Designing an antibody Fv against SdhE

The target is the FAD assembly factor SdhE from Gammaproteobacteria, a small protein that helps attach the flavin cofactor to succinate dehydrogenase. The site is mostly helical and rich in charged side chains.

Target sequence: MSNIDGRLRWRCRRGTRELDLILGSFLESSYGGLDARQQGLFDRLLDCEDDRLQDWLLGEVEPDDAGLAEIVAIIRRTR

Starting Fv: VH: DVQLQESGPGLVKPSQSLSLTCSVTGYSITSIGMYNWIRQFPGNKLEWMGYIHEDGDTDYNPSLKNRVSITRDTSKNQFFLKLNSVTAEDTARYYCTREYRNDDYWGQGTLVTVSA VL: DIVMTQSQKFMSTSVGDRVSITCKASQNVGFLLAWYQQKPGQSPKLLIYSASRRHTGVPDRFTGSGSGTDFTLTINNMKSEDLADYFCQQLKNSPYTFGAGTKLELK

The predicted pose of the binder on its target:
């Protein structure tokens, strides 16, 4: 049984296989281990458009925002 | 164009079930979204009752003690609220809503009175 | 359940004023906080999502701030059409609870 909130799980579903796998895997394996600030950074990342998420999580583009760069780096380490 | 409209009986007797329909136009309920029921009591307090996702998955407010179910009929582009064993405390204006990322749509709400 | 507290039920204000409405969460909700405006006879309308992001069409005199447990909705240059009830809602954990609301009234 996951303690992951249903709305959060739903927000991780972006409709492409690659993003769904990366975000879903991170959510199930790592999100619960984040502190409150890092969880907030992840929540903010999910507000971003899919093309930016693809560039950051599937490509090698770094976010300009330092907070987003931090959470992206964490996600990349777990894929 | 996206519109949500609640419909159903305005008066329900205690111990019976309340059944409401949300009719959606301008958008398919099979499209990505979180489809909610929210009610507003006399005195303006708002309560989230539950949702159904575009894939049929649901979650409910545990304060409703398993009295609530949310279902859908995709062929009619409608989703439904059923609330069992109602009491006067369930008297409220019931809204259906759709959330899609940062967008939010609300129906106009329908008043349901629970009275003998 | 996460309890959302809006400590002021009523606030008296005047056109042109700067008004701040507060909302406190009983647990950390990060940035997952929305503000709604509700005028008499209407459904709630989303003003602010993710604590500080204005919904489409919302005038820039409305600003949201805060994170974690303490949140503020600020209306700069108050206008008569801004007289309404204002509600916060946390979206961090189910059930997604609302504050009890703050009603803005003219002095």
């Amino acid at each position: 049984m996951s303690n992951i909130d249903g709305r959060l799980r739903w927000r991780c579903r972006r409709g492409t296989r690659e993003l769904d796998l990366i975000l879903g895997s991170f959510l199930e394996s790592s999100y619960g281990g984040l502190d409150a600030r890092q969880q907030g950074l992840f929540d903010r990342l999910l507000d971003c458009e899919d093309d930016r998420l693809q560039d950051w999580l599937l490509g090698e583009v770094e976010p300009d925002d330092a907070g987003l760069a931090e959470i992206v780096a964490i996600i990349r380490r777990t894929r | 164009d996206v519109q949500l409209q609640e419909s159903g009986p305005g008066l329900v007797k205690p111990s019976q079930s309340l059944s409401l329909t949300c009719s959606v136009t301008g958008y398919s309920i099979t499209s990505i979204g979180m489809y909610n029921w929210i009610r507003q009591f006399p005195g303006n307090k708002l309560e989230w009752m539950g949702y159904i996702h575009e894939d049929g998955d649901t979650d409910y407010n545990p304060s409703l003690k398993n009295r609530v179910s949310i279902t859908r009929d995709t062929s009619k582009n409608q989703f439904f609220l059923k609330l069992n064993s109602v009491t006067a405390e369930d008297t409220a204006r019931y809204y259906c809503t759709r959330e899609y990322r940062n967008d939010d749509y609300w129906g106009q709400g329908t008043l349901v009175t629970v009275s003998a | 359940d996460i309890v959302m507290t809006q400590s002021q039920k009523f606030m008296s204000t005047s056109v042109g004023d700067r008004v701040s409405i507060t909302c406190k969460a009983s647990q950390n909700v990060g940035f997952l906080l929305a503000w709604y405006q509700q005028k008499p006879g209407q459904s709630p309308k989303l003003l602010i999502y993710s604590a500080s992001r204005r919904h489409t069409g919302v005038p820039d005199r409305f600003t949201g701030s805060g994170s974690g447990t303490d949140f503020t909705l600020t209306i700069n240059n108050m206008k008569s059409e801004d007289l309404a009830d204002y509600f916060c809602q946390q979206l961090k954990n189910s059930p997604y609870t609302f504050g009890a609301g703050t009603k803005l009234e003219l002095k």

One part of the site runs from target Asp5 to Gly15 and includes Arg7, Trp10, Arg13 and Arg14. The other includes Tyr31, Gln39, Gly40, Asp43, Arg44, Asp47 and Asp50. Binder residues are marked VH or VL, and unmarked residues belong to the target. Numbering is sequential along each chain and follows no antibody scheme.

Every structure and outcome here is computed, and nothing is measured. Each variant is made from the working design, the best so far, and compared with it.

Problem: Is predicted binding lost with VL S52D?

Solution: No, it's gained. VL Ser52 in CDR-L2 has no lasting contact with the target, whereas aspartate forms a salt bridge with Arg44. Giving that positive charge a partner probably explains the gain. The mutation joins the working design.

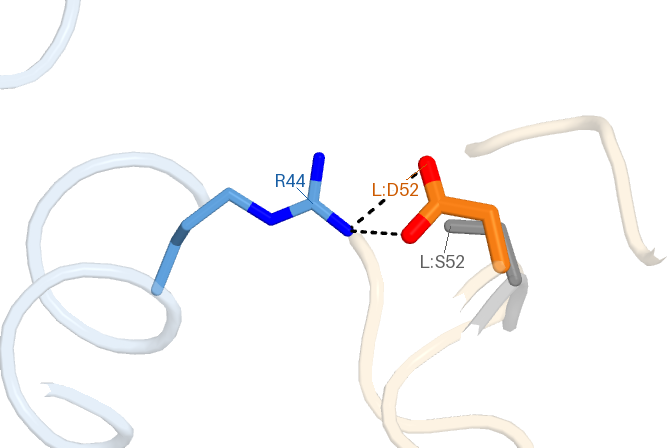
VL S52D beside target Arg44, with the old side chain gray, the new one orange and target residues blue. The close-ups each come from a single predicted structure, whose polar contacts are dashed; only those that persist from model to model count as bonds in the text.

Problem: Relative to the working design, is the VH E99D variant predicted to be a tighter or a looser binder?

Solution: Looser. Both acids at this CDR-H3 position form a salt bridge with Arg7, so the contacts alone don't explain the loss. Aspartate is one methylene shorter and may reach less comfortably in this setting. Glutamate stays.

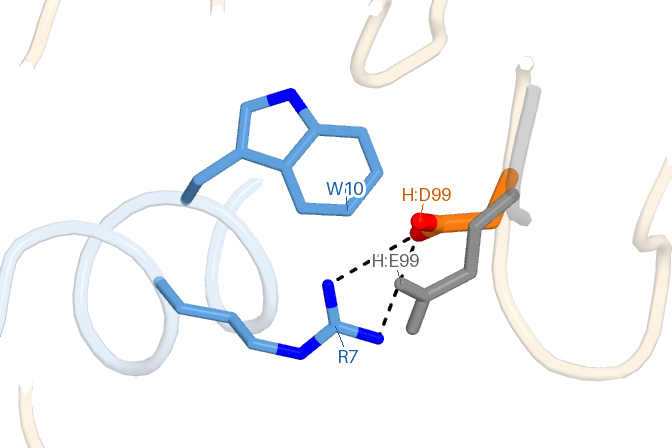
VH E99D with target Arg7 and Trp10.

Problem: How does the VH Y51V variant compare with the working design in predicted affinity?

Solution: It falls far short. VH Tyr51 in CDR-H2 only grazes Gly6 and Arg7, yet the valine variant cannot be placed reliably on the target. The large ring may support the surrounding loops in a way that a small branched side chain cannot. Tyrosine stays.

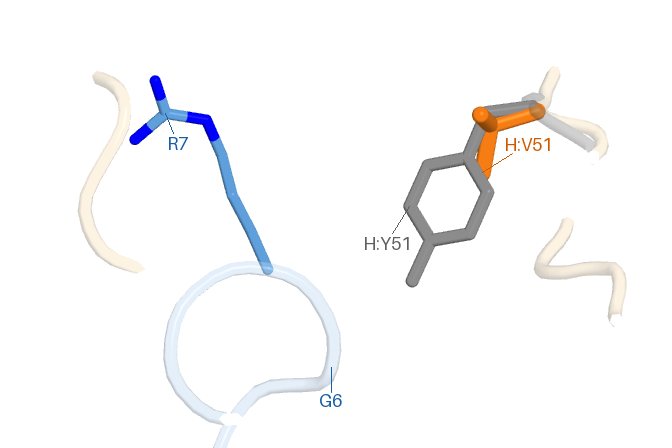
VH Y51V, laid onto the earlier design's pose, with target Gly6 and Arg7.

Problem: Is the variant with VL F31I and VL S94I a predicted improvement over the working design?

Solution: No, it's a large step backward. VL Phe31 in CDR-L1 lies against Gly40 and Arg44, and the backbone of VL Ser94 in CDR-L3 hydrogen-bonds to Asp5. The variant's pose is uncertain. Losing the flat ring or crowding the loop could be responsible, but the two cannot be separated. Neither mutation is kept.

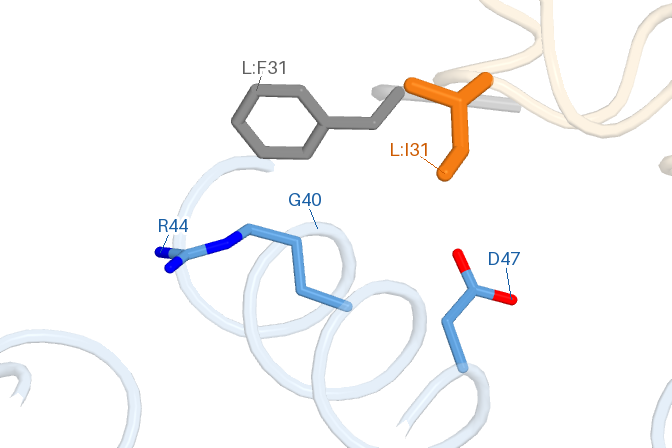
VL F31I with target Gly40, Arg44 and Asp47.

Problem: Is predicted binding lost with VL K92R?

Solution: No, it's preserved. VL Lys92 in CDR-L3 hydrogen-bonds to Tyr31 and Gln39 and forms a salt bridge with Asp43. Arginine keeps only the Gln39 bond, so a long, positive side chain may matter more than its exact partners. With nothing gained, lysine stays.

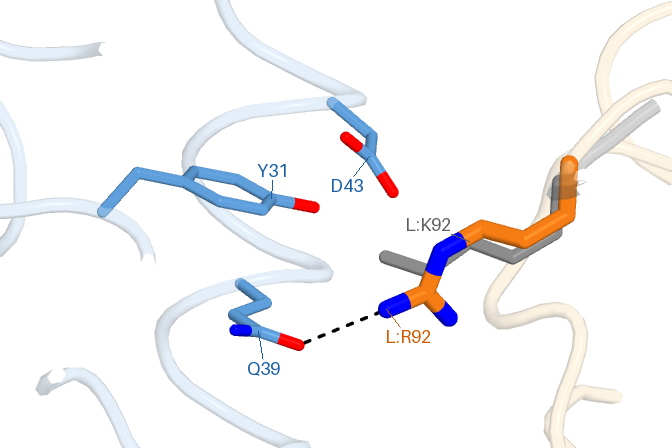
VL K92R with target Tyr31, Gln39 and Asp43.

Problem: Is the VL Y96K variant expected to bind more tightly or more loosely than the working design?

Solution: Far more loosely. VL Tyr96 in CDR-L3 rests against Asp5 and Arg7 and hydrogen-bonds to both, to Arg7 through its backbone. With lysine, no trustworthy pose emerges. Lysine lacks the ring and hydroxyl that probably anchor this spot, and Arg7 may repel its charge. Tyrosine stays.

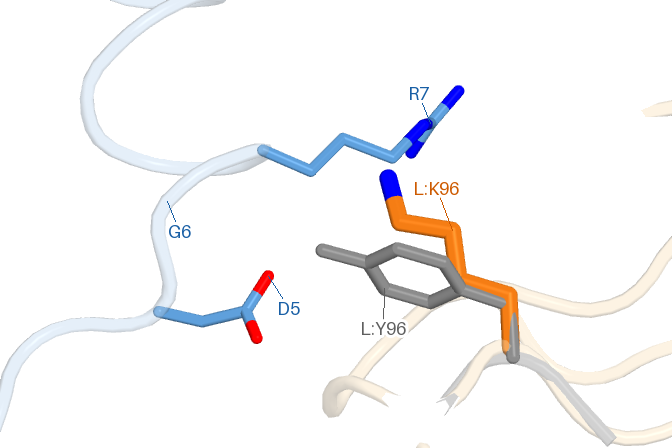
VL Y96K, laid onto the earlier design's pose, with target Asp5, Gly6 and Arg7.

Problem: How does the variant with VL L91I and VL N93G compare with the working design in predicted affinity?

Solution: It falls far short. The contacts of these CDR-L3 residues offer no explanation: VL position 91 still presses against Arg7, and VL position 93 still only brushes Asp5. Altered branching or a more flexible backbone could unsettle the loop. Both mutations are dropped.

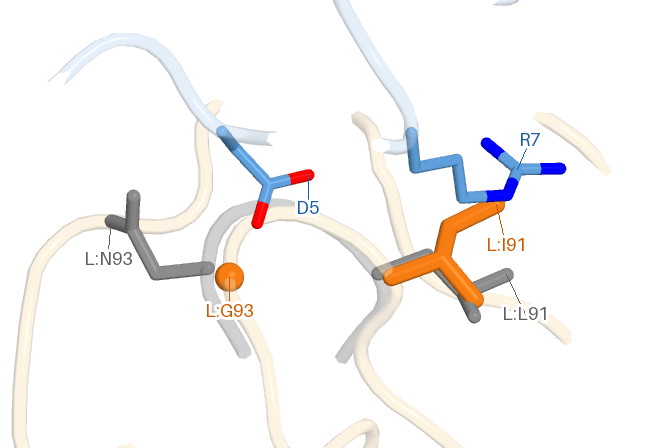
VL L91I and VL N93G with target Asp5 and Arg7.

Problem: Is the VL K92N variant a predicted improvement over the working design?

Solution: No, it's a step backward. Asparagine gives up lysine's bonds to Tyr31, Gln39 and Asp43 and makes only a glancing contact with Asp5. Since arginine is tolerated, the likely cause is lost reach, lost charge or both. Lysine stays.

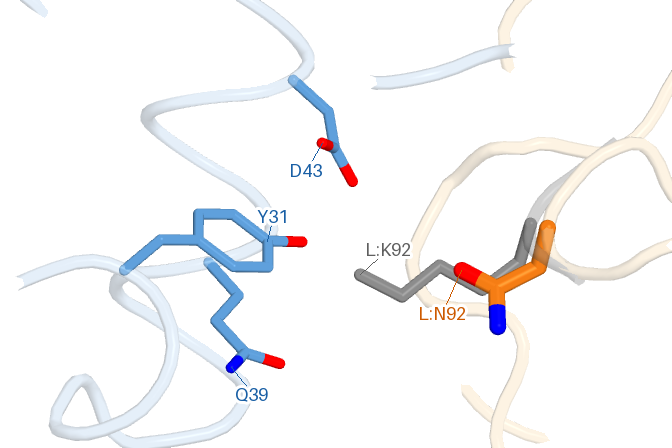
VL K92N with target Tyr31, Gln39 and Asp43.

Problem: Is predicted binding lost with VL L91I alone?

Solution: Yes, it declines. Isoleucine still meets Arg7, but it branches closer to the backbone and may fit less well. The loss is smaller than with the double mutation, suggesting that VL N93G adds harm in that pair. Leucine stays.

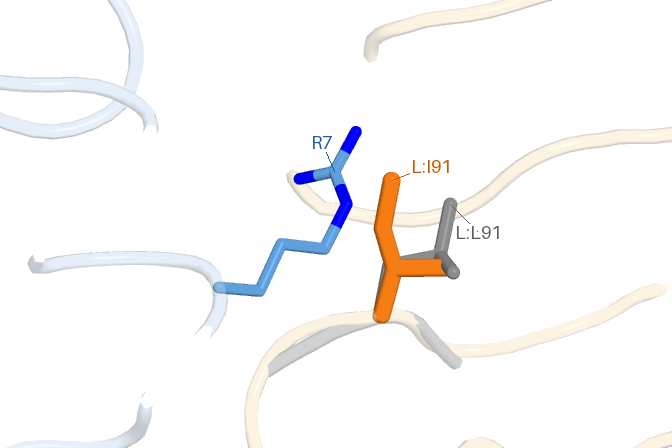
VL L91I with target Arg7.

Problem: Relative to the working design, is the VH I32L variant predicted to be a tighter or a looser binder?

Solution: Tighter. VH Ile32 in CDR-H1 sits against Trp10, while leucine lies against Arg14. CDR-H3 gains contacts too: VH Arg101 rests on Arg14 and hydrogen-bonds to its backbone, and VH Asn102 bonds to the backbone of Asp47. Arginine's hydrocarbon stem offers a surface for packing, so engaging Arg14 plausibly drives the gain. The mutation joins the working design.

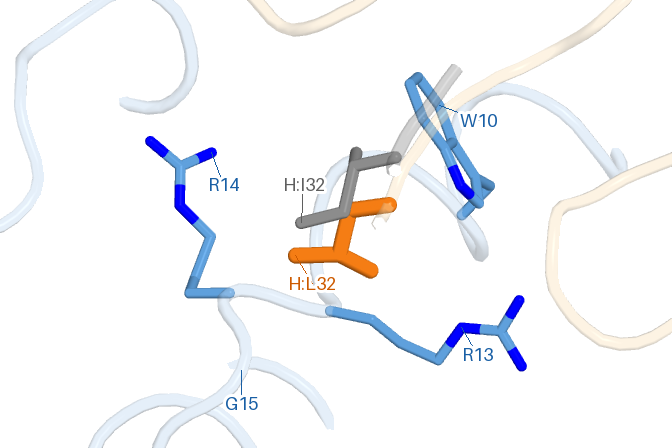
VH I32L with target Trp10, Arg13, Arg14 and Gly15.

Problem: How does a VL K92R variant of this updated working design compare with it in predicted affinity?

Solution: It matches closely. Arginine trades lysine's Tyr31 hydrogen bond and Asp43 salt bridge for a bond to Gln39, and VL Tyr49 loses its contact with Asp47. Either long, positive side chain again seems to serve. Lysine stays.

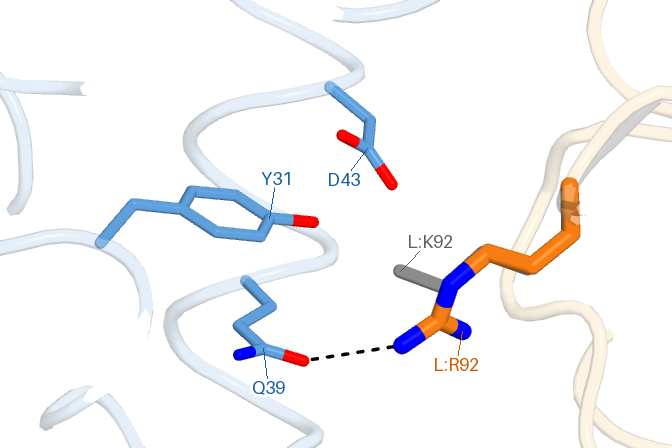
VL K92R with target Tyr31, Gln39 and Asp43.

Problem: Is the VL Y96Q variant a predicted improvement over the working design?

Solution: No, it's a large step backward. Glutamine still touches Arg7 but loses both hydrogen bonds and the packing against Asp5. Elsewhere, VH Tyr100 gains contact with Trp10, while VH Arg101 loses its bond to the Arg14 backbone. Because a neutral replacement also fares badly, the missing ring and hydroxyl probably matter more than lysine's added charge. Tyrosine stays.

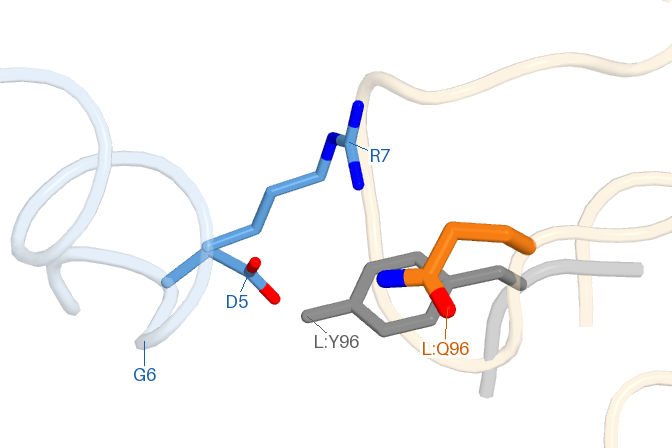
VL Y96Q with target Asp5, Gly6 and Arg7.

Problem: Is predicted binding lost with VL L32V?

Solution: No, it's preserved. Leucine and valine at this CDR-L1 position both lean on Asp43, although VL Tyr49 no longer rests on Asp47 in the variant. A smaller nonpolar side chain appears sufficient but brings no advantage, so leucine stays.

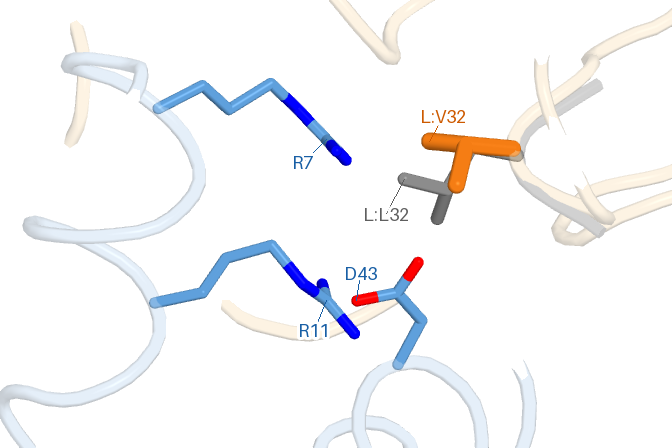
VL L32V with target Arg7, Arg11 and Asp43.

Problem: Is the variant with VH H53I and VH E54D expected to bind more tightly or more loosely than the working design?

Solution: More tightly. Both CDR-H2 positions keep their partners: isoleucine replaces histidine against Trp10, and aspartate retains the Trp10 hydrogen bond and Arg13 salt bridge. Meanwhile VH Arg101 and VH Asn102 lose their bonds to the target backbone, and VL Tyr49 leaves Asp47, so the contacts don't account for the gain. A nonpolar neighbour may suit the indole ring better, or the shorter acid may be held more firmly. Neither mutation can take sole credit, and both join the working design.

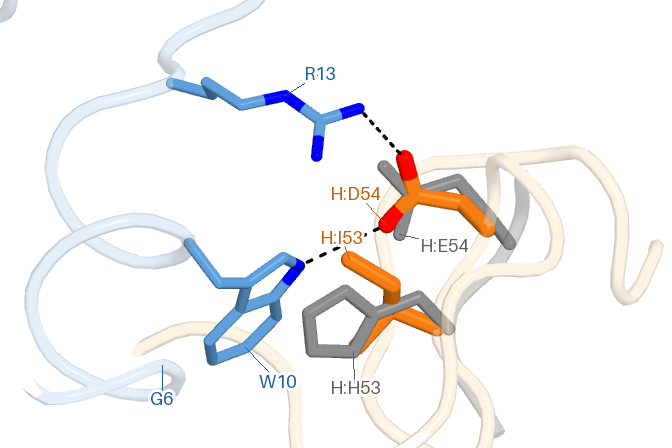
VH H53I and VH E54D with target Gly6, Trp10 and Arg13.

Problem: How does the variant with VH M34A and VH Y51F compare with the working design in predicted affinity?

Solution: It falls short. VH Met34 in CDR-H1 spans Arg7 and Trp10, while alanine reaches only Trp10. VH Phe51 settles against Gly6, Arg7 and Trp10, where tyrosine merely skims the first two. That extra packing may not repay the loss of methionine's bulk or tyrosine's hydroxyl, though their effects cannot be separated. Neither mutation is kept.

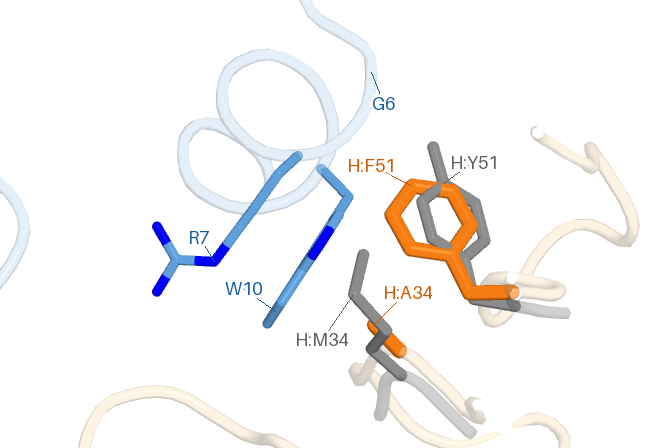
VH M34A and VH Y51F with target Gly6, Arg7 and Trp10.

Problem: Is the variant with VH G33S and VH E99D a predicted improvement over the working design?

Solution: No, it's on par. VH position 33 in CDR-H1 hardly meets Trp10 as either residue. At VH position 99, both acids pair with Arg7 and lie against Trp10, and VH Arg101 regains its bond to the Arg14 backbone. The earlier cost of VH E99D may be offset by the serine or by the mutations adopted since. The working design is unchanged.

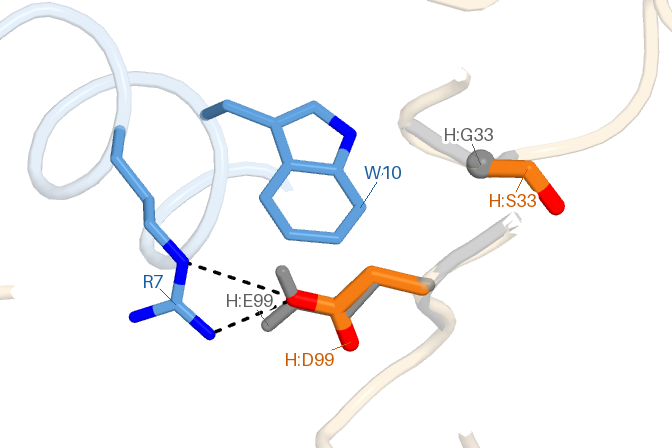
VH G33S and VH E99D with target Arg7 and Trp10.

Problem: Is predicted binding lost with VH I53L and VL R53D together?

Solution: No, it's preserved. VH Leu53 covers Trp10 as isoleucine does. In CDR-L2, VL Arg53 sits near the like-charged Arg44, whereas aspartate forms a salt bridge with it but lies close to Asp47, perhaps exchanging one repulsion for another. New hydrogen bonds, from the VH Gly33 backbone to Trp10 and from VH Asn102 to the Asp47 backbone, bring no net advantage. Neither mutation is kept.

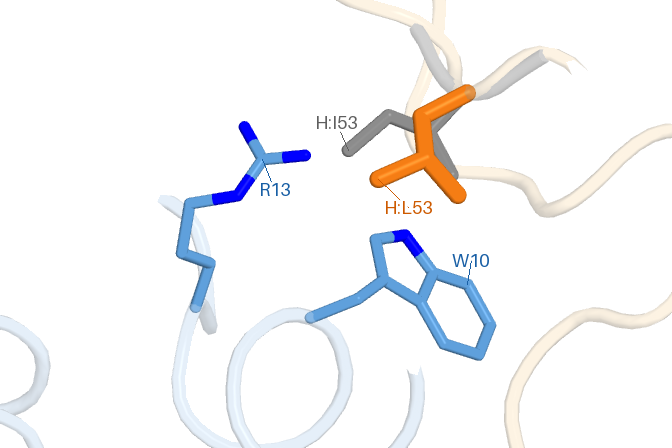
VH I53L with target Trp10 and Arg13.

The best design overall carries VL S52D, VH I32L, VH H53I and VH E54D. It is predicted to bind far better than the starting Fv, and its interface is modelled with confidence.

Final Fv: VH: DVQLQESGPGLVKPSQSLSLTCSVTGYSITSLGMYNWIRQFPGNKLEWMGYIIDDGDTDYNPSLKNRVSITRDTSKNQFFLKLNSVTAEDTARYYCTREYRNDDYWGQGTLVTVSA VL: DIVMTQSQKFMSTSVGDRVSITCKASQNVGFLLAWYQQKPGQSPKLLIYSADRRHTGVPDRFTGSGSGTDFTLTINNMKSEDLADYFCQQLKNSPYTFGAGTKLELK

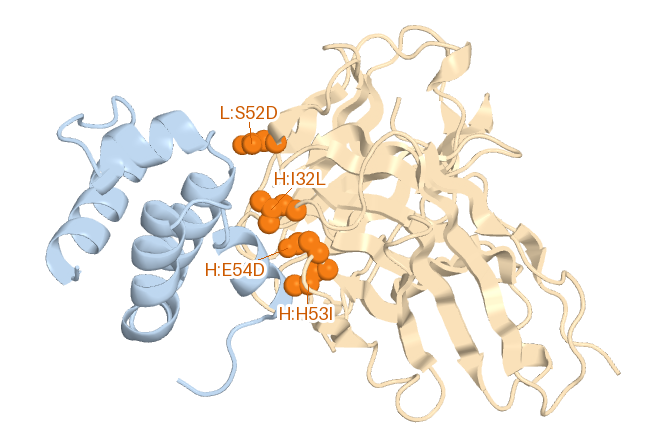
The whole final complex, with the target pale blue, the binder pale orange and side chains that differ from the start as orange spheres.

The predictions favor a binder that surrounds target Arg7 and Trp10 with well-fitted nonpolar side chains and meets the target's arginines with acids. Around Asp5 and Arg7, that means the ring and hydroxyl of VL Tyr96, the shape of VL Leu91 and an acid at VH position 99, with glutamate the safer choice. VH Met34 and VH Tyr51 are best retained beside them. Along Trp10, Arg13 and Arg14, the favored set is an aliphatic residue at VH position 53, the acids VH Asp54 and VH Asp55, and VH Leu32.

Across the rest of the site, the predictions favor VL Asp52 opposite Arg44 and a long, positive side chain at VL position 92, near Gln39 and Asp43. The best design also keeps VL Phe31 over Gly40 and VH Arg101 paired with Asp50, while VL position 32 accepts leucine or valine.

The changes to avoid are nonaromatic replacements for VL Tyr96 or VH Tyr51, isoleucine at VL position 91 (especially with VL Gly93), a short neutral residue at VL position 92, and the pairs VL F31I with VL S94I and VH M34A with VH Y51F. A residue with little target contact may still be needed, and a new salt bridge may bring no predicted gain when a like charge lies beside it.